# Design review of a nanobody against survivin (BIRC5)

A lone arginine stood out at the binding site on survivin (baculoviral IAP repeat containing 5), the only basic residue in a patch crowded with glutamates and aspartates. Every structure and effect on binding described here came from computation, not experiment.

Target sequence: MEALLKELLSMYNYESRLRTFTNWPFVKNCKCTPENMAKAGFIHCRSANEPDVAKCFFCLIELEGWEPNDDPREEHAKRCSCGFLSLTKRFDDLTMEEYYMLEMMRLRIFLVSVK

Starting nanobody: EVQLVESGGGLVQPGGSLRLSCAASGFILSNYYISWVRQAPGKGLEWIGRINTEGYIIYNPSLKSLVTISRDNSKNTLYLQMNSLRAEDTATYYCARRNTWRDSPHVVSPRDMDYWGQGTTVTVSS

A model of the two together, with the target as the first chain:
Amino acid sequence: MEALLKELLSMYNYESRLRTFTNWPFVKNCKCTPENMAKAGFIHCRSANEPDVAKCFFCLIELEGWEPNDDPREEHAKRCSCGFLSLTKRFDDLTMEEYYMLEMMRLRIFLVSVK
Amino acid sequence: EVQLVESGGGLVQPGGSLRLSCAASGFILSNYYISWVRQAPGKGLEWIGRINTEGYIIYNPSLKSLVTISRDNSKNTLYLQMNSLRAEDTATYYCARRNTWRDSPHVVSPRDMDYWGQGTTVTVSS
């Protein structure tokens, strides 16, 4: 319980998501920089073949085939209704009820995606 | 009658250089993402790099210093320049087209390369 909760909380942290981006190909003159990817909720998923696979930590959508001018937030939002993207506050400003509601939504998404 | 035909393979000594070609017919090459992929004997596929429709190129980080991808739109041909070749670069080299009807980026799915060339074999031996 404690370890699972700690792991879930870690990816709400922007710096933790940013640190997942290693050898990401879009670092200069791009909208989809590691910083912007992390701001939009993405973590870097290394695949066996391609370096540009990213997954949202919250809604679990996986996207690949990025181009330099792709805006991560825009591309994320047009493909799913993500609870993380819907936040109007910083994570640190959430009440316990708001946080619990988000984790319930995330758990439902996770349970559906495992099958 | 979409076709991709690789050429330029052959026997080369270690330390040598080689340029492979991928000639496209039945479609305009610059309208599609095209990848170079290789397969060493007895091994799985290894992705080398890709070029997008606007000419932006990304590479496998472990191969980036060894290869250069380029495209000549007037010849409808993609190239793979390889330098400082080693025995482990012995493989069959393929070009493969991605279906560009999908949005960029797109949701990860089972392989969406719709056309592959027959491959050209490179052998690096002393």

Numbering ran sequentially along each chain, without an antibody scheme. In the starting model, CDR3 set P105 against that arginine, target R79, while binder H106 and V108 made backbone hydrogen bonds with target E64 and E62. In CDR2, R50 formed a salt bridge with target D52 and I58 lay against target P25, F26, P51 and D52. Framework W47 covered target N49, E50 and P51.

1. The binder bearing Y33→F + T53→S + Y56→I + R98→K was predicted to engage the target about as tightly as the starting design, which remained the running best. Without its hydroxyl, CDR1 residue 33 lost its hydrogen bond to target E67 and rested on G65. In CDR2, I56 exchanged target F26 and P68 for E67, and S53 made no lasting contact. CDR3 K98 gained salt bridges to target E50 and E64, which may have offset the losses.

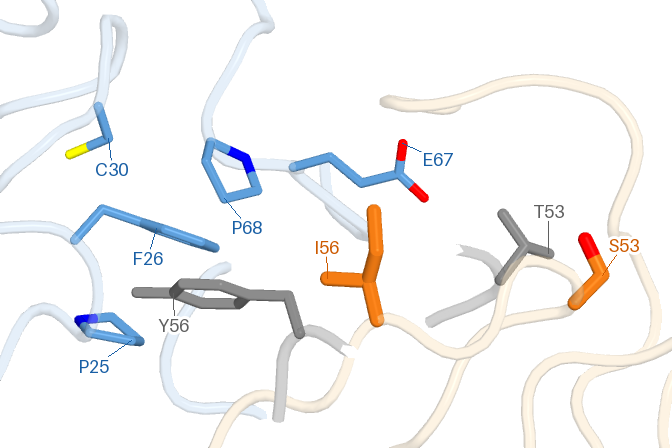
Y56→I and T53→S near target F26, E67 and P68, with old side chains gray, new ones orange and target residues blue. These views use one predicted model apiece and draw its polar contacts as dashes; the description keeps to bonds found in a majority of the models.

2. Within the binder, R50→T + D103→Y + S104→D + P105→Y decreased predicted affinity. No reliable pose emerged, so the new contacts were unknown. The replacements removed the arginine paired with target D52, the serine bonded to target G65 and D70, and the proline seated against target W66. Any of these could have mattered.

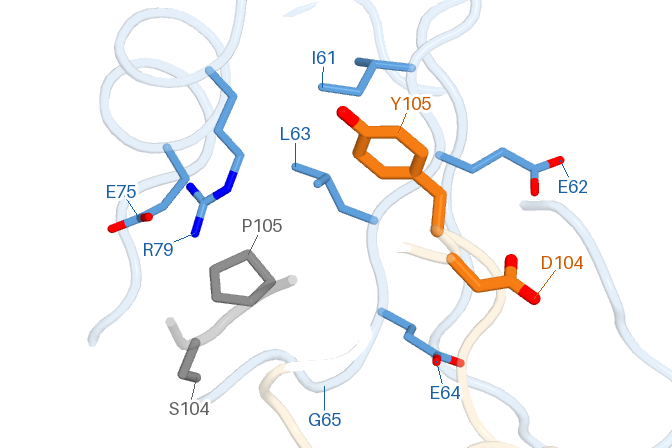
P105→Y and S104→D, overlaid on the earlier pose near target L63, E75 and R79.

3. For I58→F, predicted affinity was compromised. The CDR2 isoleucine had fitted against target P25, F26, P51 and D52, whereas the phenylalanine variant could not be placed with confidence. A rigid aromatic ring was probably too large for that space.

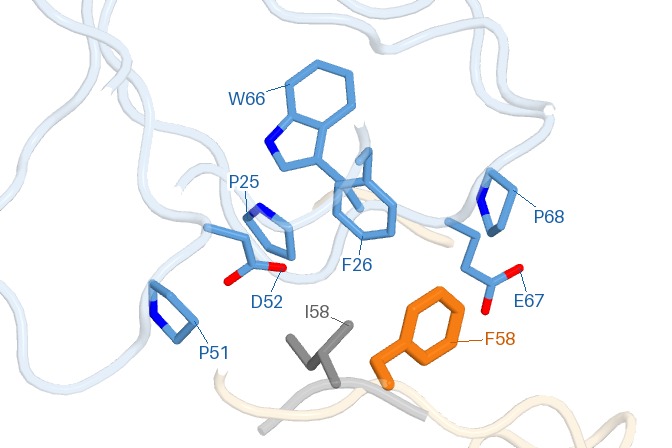
I58→F beside target P25, F26, P51 and D52.

4. With Y33→W + R98→H + S104→G + H106→R, modelled binding was essentially unaffected, and the starting design stayed. Binder W33 kept a hydrogen bond to target E67 and also reached G65, while H98 had no stable partner. G104 gave up the serine's hydrogen bonds, though the neighbouring D103 backbone gained one to target R79. R106 preserved the backbone pairing with target E64. Gains and losses may have cancelled.

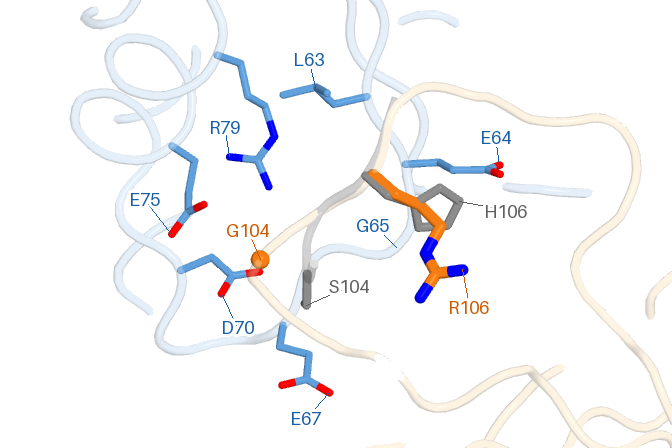
S104→G and H106→R near target E64, E67, D70 and R79.

5. When Y33→W + N52→S + I58→L + P110→E was introduced, predicted binding improved, and this variant became the running best. In CDR2, S52 formed a hydrogen bond to target E67, which the asparagine had only grazed. Binder W33 lay against target G65 and E67 without the tyrosine's hydrogen bond. L58 kept target P25, P51 and D52 but let go of F26, and CDR3 residue 110 had no lasting contact before or after. No single replacement could be credited.

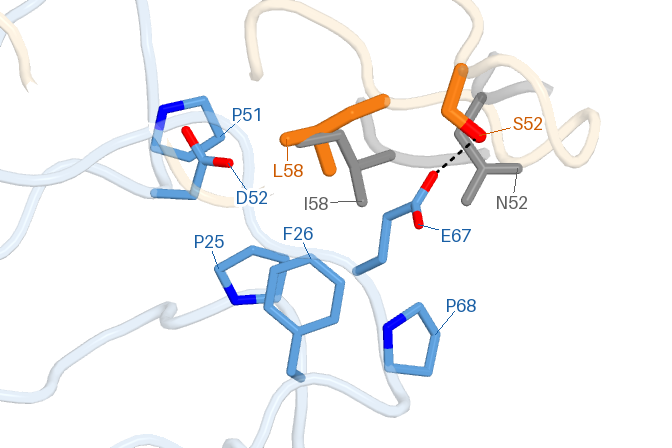
I58→L and N52→S with target P25, P51, D52 and E67.

6. The binder bearing L58→Y was predicted to engage the target far less tightly than the running best. Leucine had nestled against target P25, P51 and D52, and the tyrosine variant yielded no trustworthy pose. Together with the phenylalanine result, this suggested room for a branched aliphatic side chain but not an aromatic one.

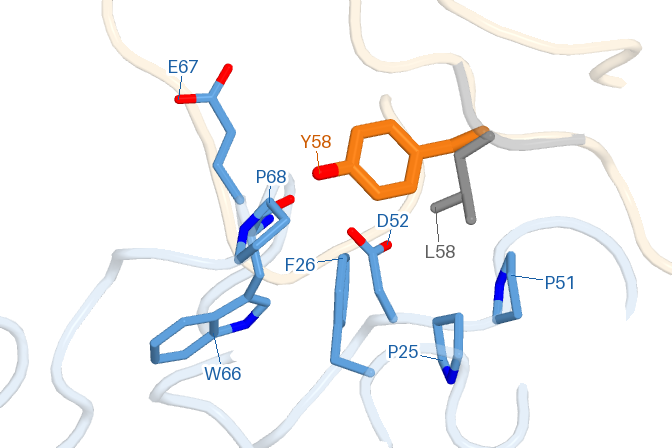
L58→Y, overlaid on the earlier pose among target P25, F26, P51 and D52.

7. Within CDR3, R111→E did not appreciably alter predicted affinity and was not kept. The arginine's salt bridges to target E50 and E64 disappeared, the glutamate found no partner, and binder S104 lost a hydrogen bond to target E67. The contacts did not explain this tolerance, although exposed salt bridges often contribute little because water competes for both charges.

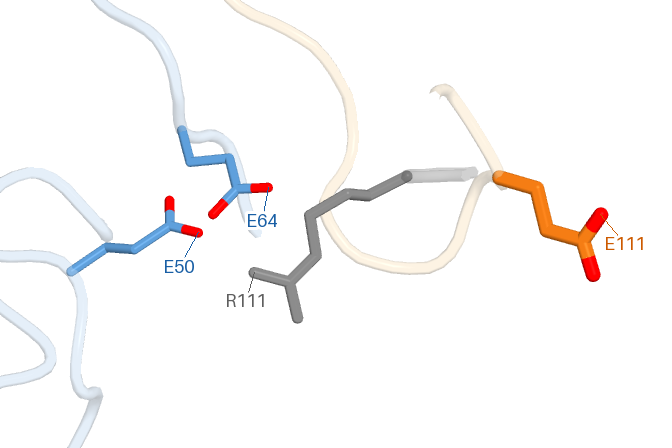
R111→E with target E50 and E64.

8. For P105→E, computed affinity was reduced. The CDR3 proline had touched target L63, W66, D70, E75 and R79, and its backbone had hydrogen-bonded to R79. The variant's pose was uncertain, but glutamate would plausibly loosen the loop and push a negative charge toward two target carboxylates.

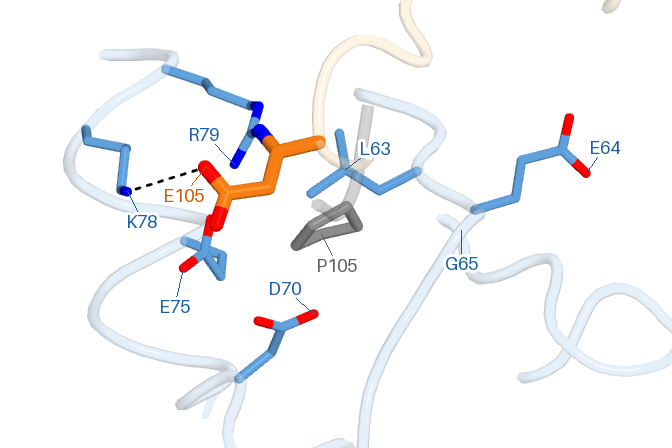
P105→E near target L63, D70, E75 and R79.

9. With S104→D, predicted binding suffered. The CDR3 serine had hydrogen-bonded to target E67 and D70, whereas aspartate, normally unable to donate such bonds, formed a salt bridge with target R79. Binder P105 came away from target L63, W66 and D70, and binder E54 ended up near the like-charged target E67. The new ion pair apparently did not repay the disturbed packing.

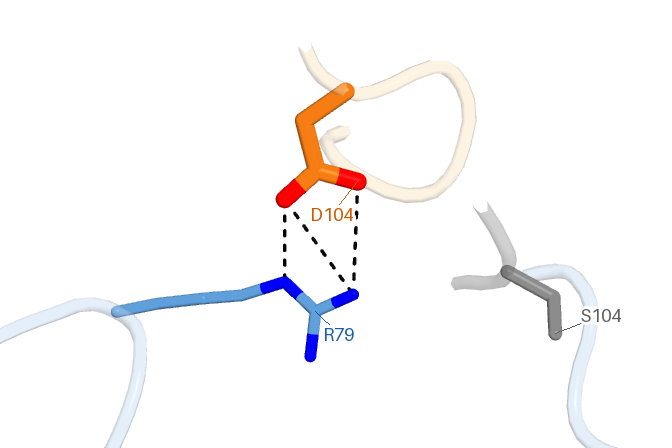
S104→D beside target R79, with the earlier binder overlaid on the new pose.

10. When E54→K was introduced into CDR2, predicted binding strengthened, and the variant became the running best. The glutamate had only brushed target E67, while the lysine formed a salt bridge with it. This replacement was tested alone, and its benefit most likely came from turning a repulsion into an attraction.

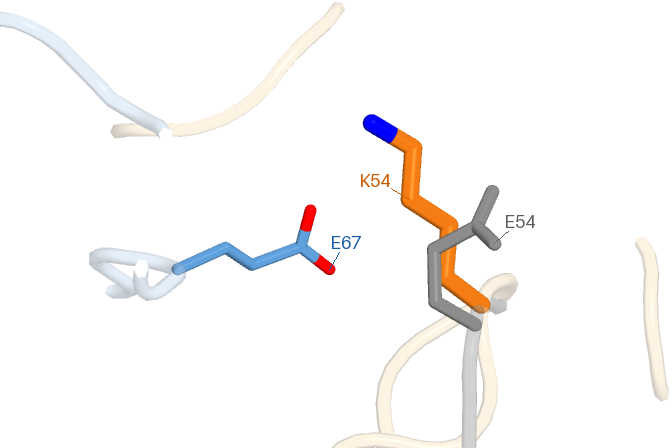
E54→K with target E67.

11. The binder bearing H106→R was predicted to engage the target less tightly than the running best. The backbone hydrogen bond to target E64 survived, but binder R111 lost its salt bridges to target E50 and E64, and binder D112 came close to E64. Arginine may have unsettled its CDR3 neighbours. Any such effect seemed to depend on context, since variant 4 had carried the same replacement and variant 7 had lost the same bridges without an overall penalty.

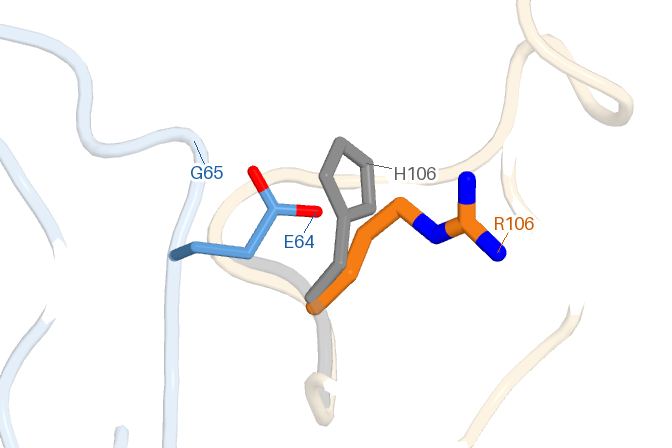
H106→R beside target E64 and G65.

12. Within CDR3, P105→A decreased predicted affinity. Alanine retained only a glancing contact with target R79 in place of the proline's broad packing, and binder S104 lost its hold on target E67 and D70. Since even a small neutral replacement fared worse, the proline ring probably both filled the site and shaped the loop.

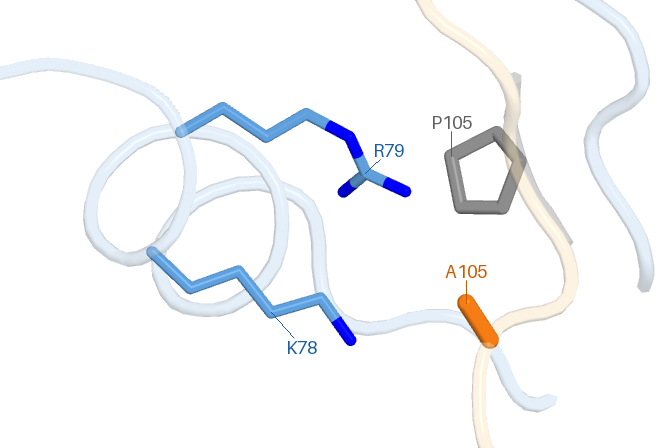
P105→A near target K78 and R79, with the earlier binder overlaid on the new pose.

13. For S104→Y, modelled affinity was compromised. Tyrosine lost the serine's hydrogen bonds to target E67 and D70 and merely skimmed G65, E75 and R79, while binder P105 no longer rested against R79. Glycine had been tolerated among the replacements of variant 4, so being small and uncharged may have mattered here as much as the hydroxyl.

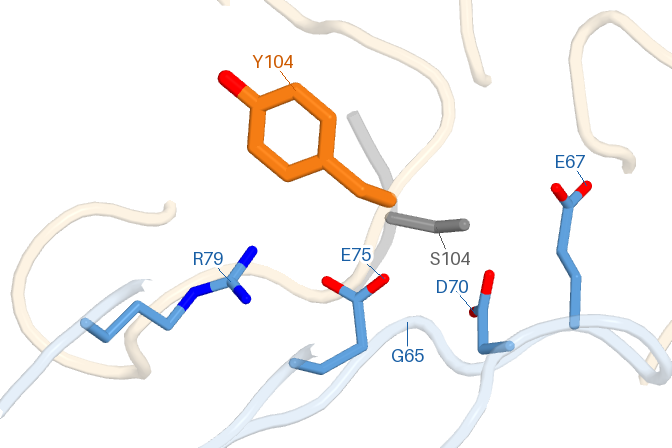
S104→Y among target G65, E67, D70, E75 and R79.

14. With H106→S, predicted binding was about the same, and the running best was retained. Serine made the same backbone hydrogen bond with target E64 as histidine had. The position appeared to work mainly through its main chain, with little need for the imidazole ring.

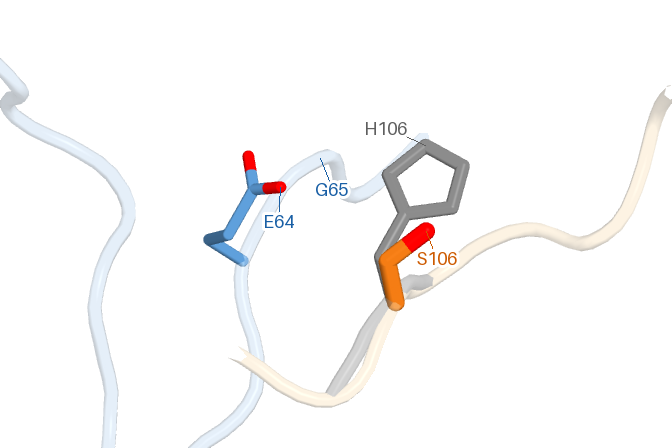
H106→S beside target E64 and G65.

15. When D112→K was introduced into CDR3, predicted binding improved, and the replacement was kept. Neither side chain held a steady contact with the target. Elsewhere, binder S52 settled against target E67 and the S104 backbone gained a hydrogen bond to target R79. Binder D112 had approached target E64 in the starting model, so a better charge match at a distance was a plausible cause, though no direct contact established it.

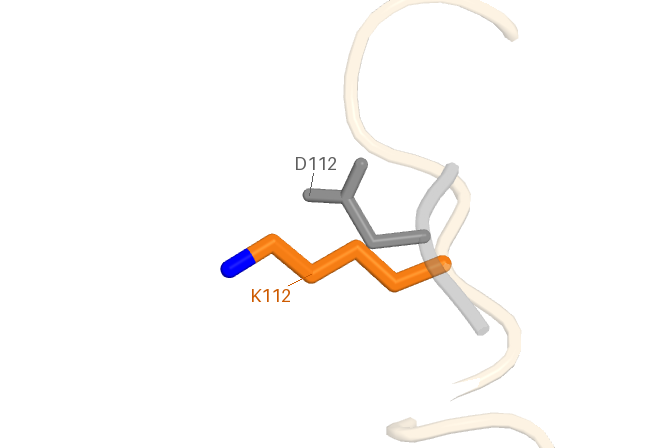
D112→K, with no target residue close enough to be drawn.

Variant 15 was the best design overall, carrying Y33→W + N52→S + E54→K + I58→L + P110→E + D112→K. It was predicted to bind far better than the starting nanobody, with moderate confidence in the modelled interface.

Final nanobody: EVQLVESGGGLVQPGGSLRLSCAASGFILSNYWISWVRQAPGKGLEWIGRISTKGYILYNPSLKSLVTISRDNSKNTLYLQMNSLRAEDTATYYCARRNTWRDSPHVVSERKMDYWGQGTTVTVSS

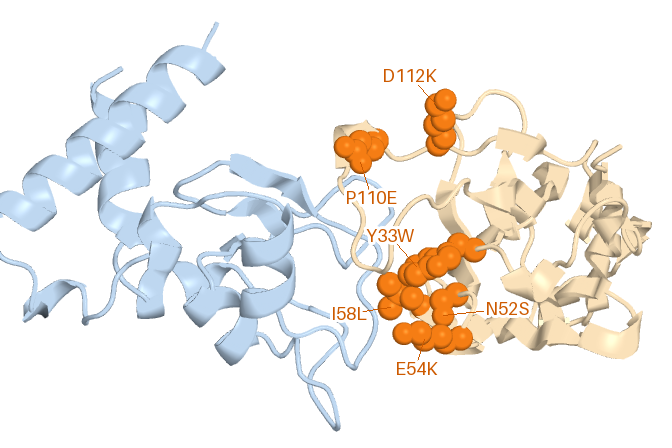
The final complex, with the target pale blue, the binder pale orange and side chains that differ from the start as orange spheres.

The predictions favored a CDR3 with proline at 105, seated against target L63, W66 and R79, and a small neutral residue such as serine at 104. Binder positions 106 and 108 supplied backbone pairing with target E64 and E62, and histidine or serine served at 106. Position 58 called for leucine or isoleucine against target P25 and P51. Around target E67, the best model placed an aromatic residue at binder position 33, serine at 52 and lysine at 54, of which only the lysine was tested alone. Binder W47 and R50 held their contacts in the final model, but their contributions were never isolated.

The predictions also favored lysine over an acidic residue at binder positions 54 and 112, although the tolerated reversal at 111 showed that net charge alone was a poor guide. They argued against aromatic rings at 58, aspartate or tyrosine at 104, arginine as a lone replacement at 106, and giving up the proline at 105.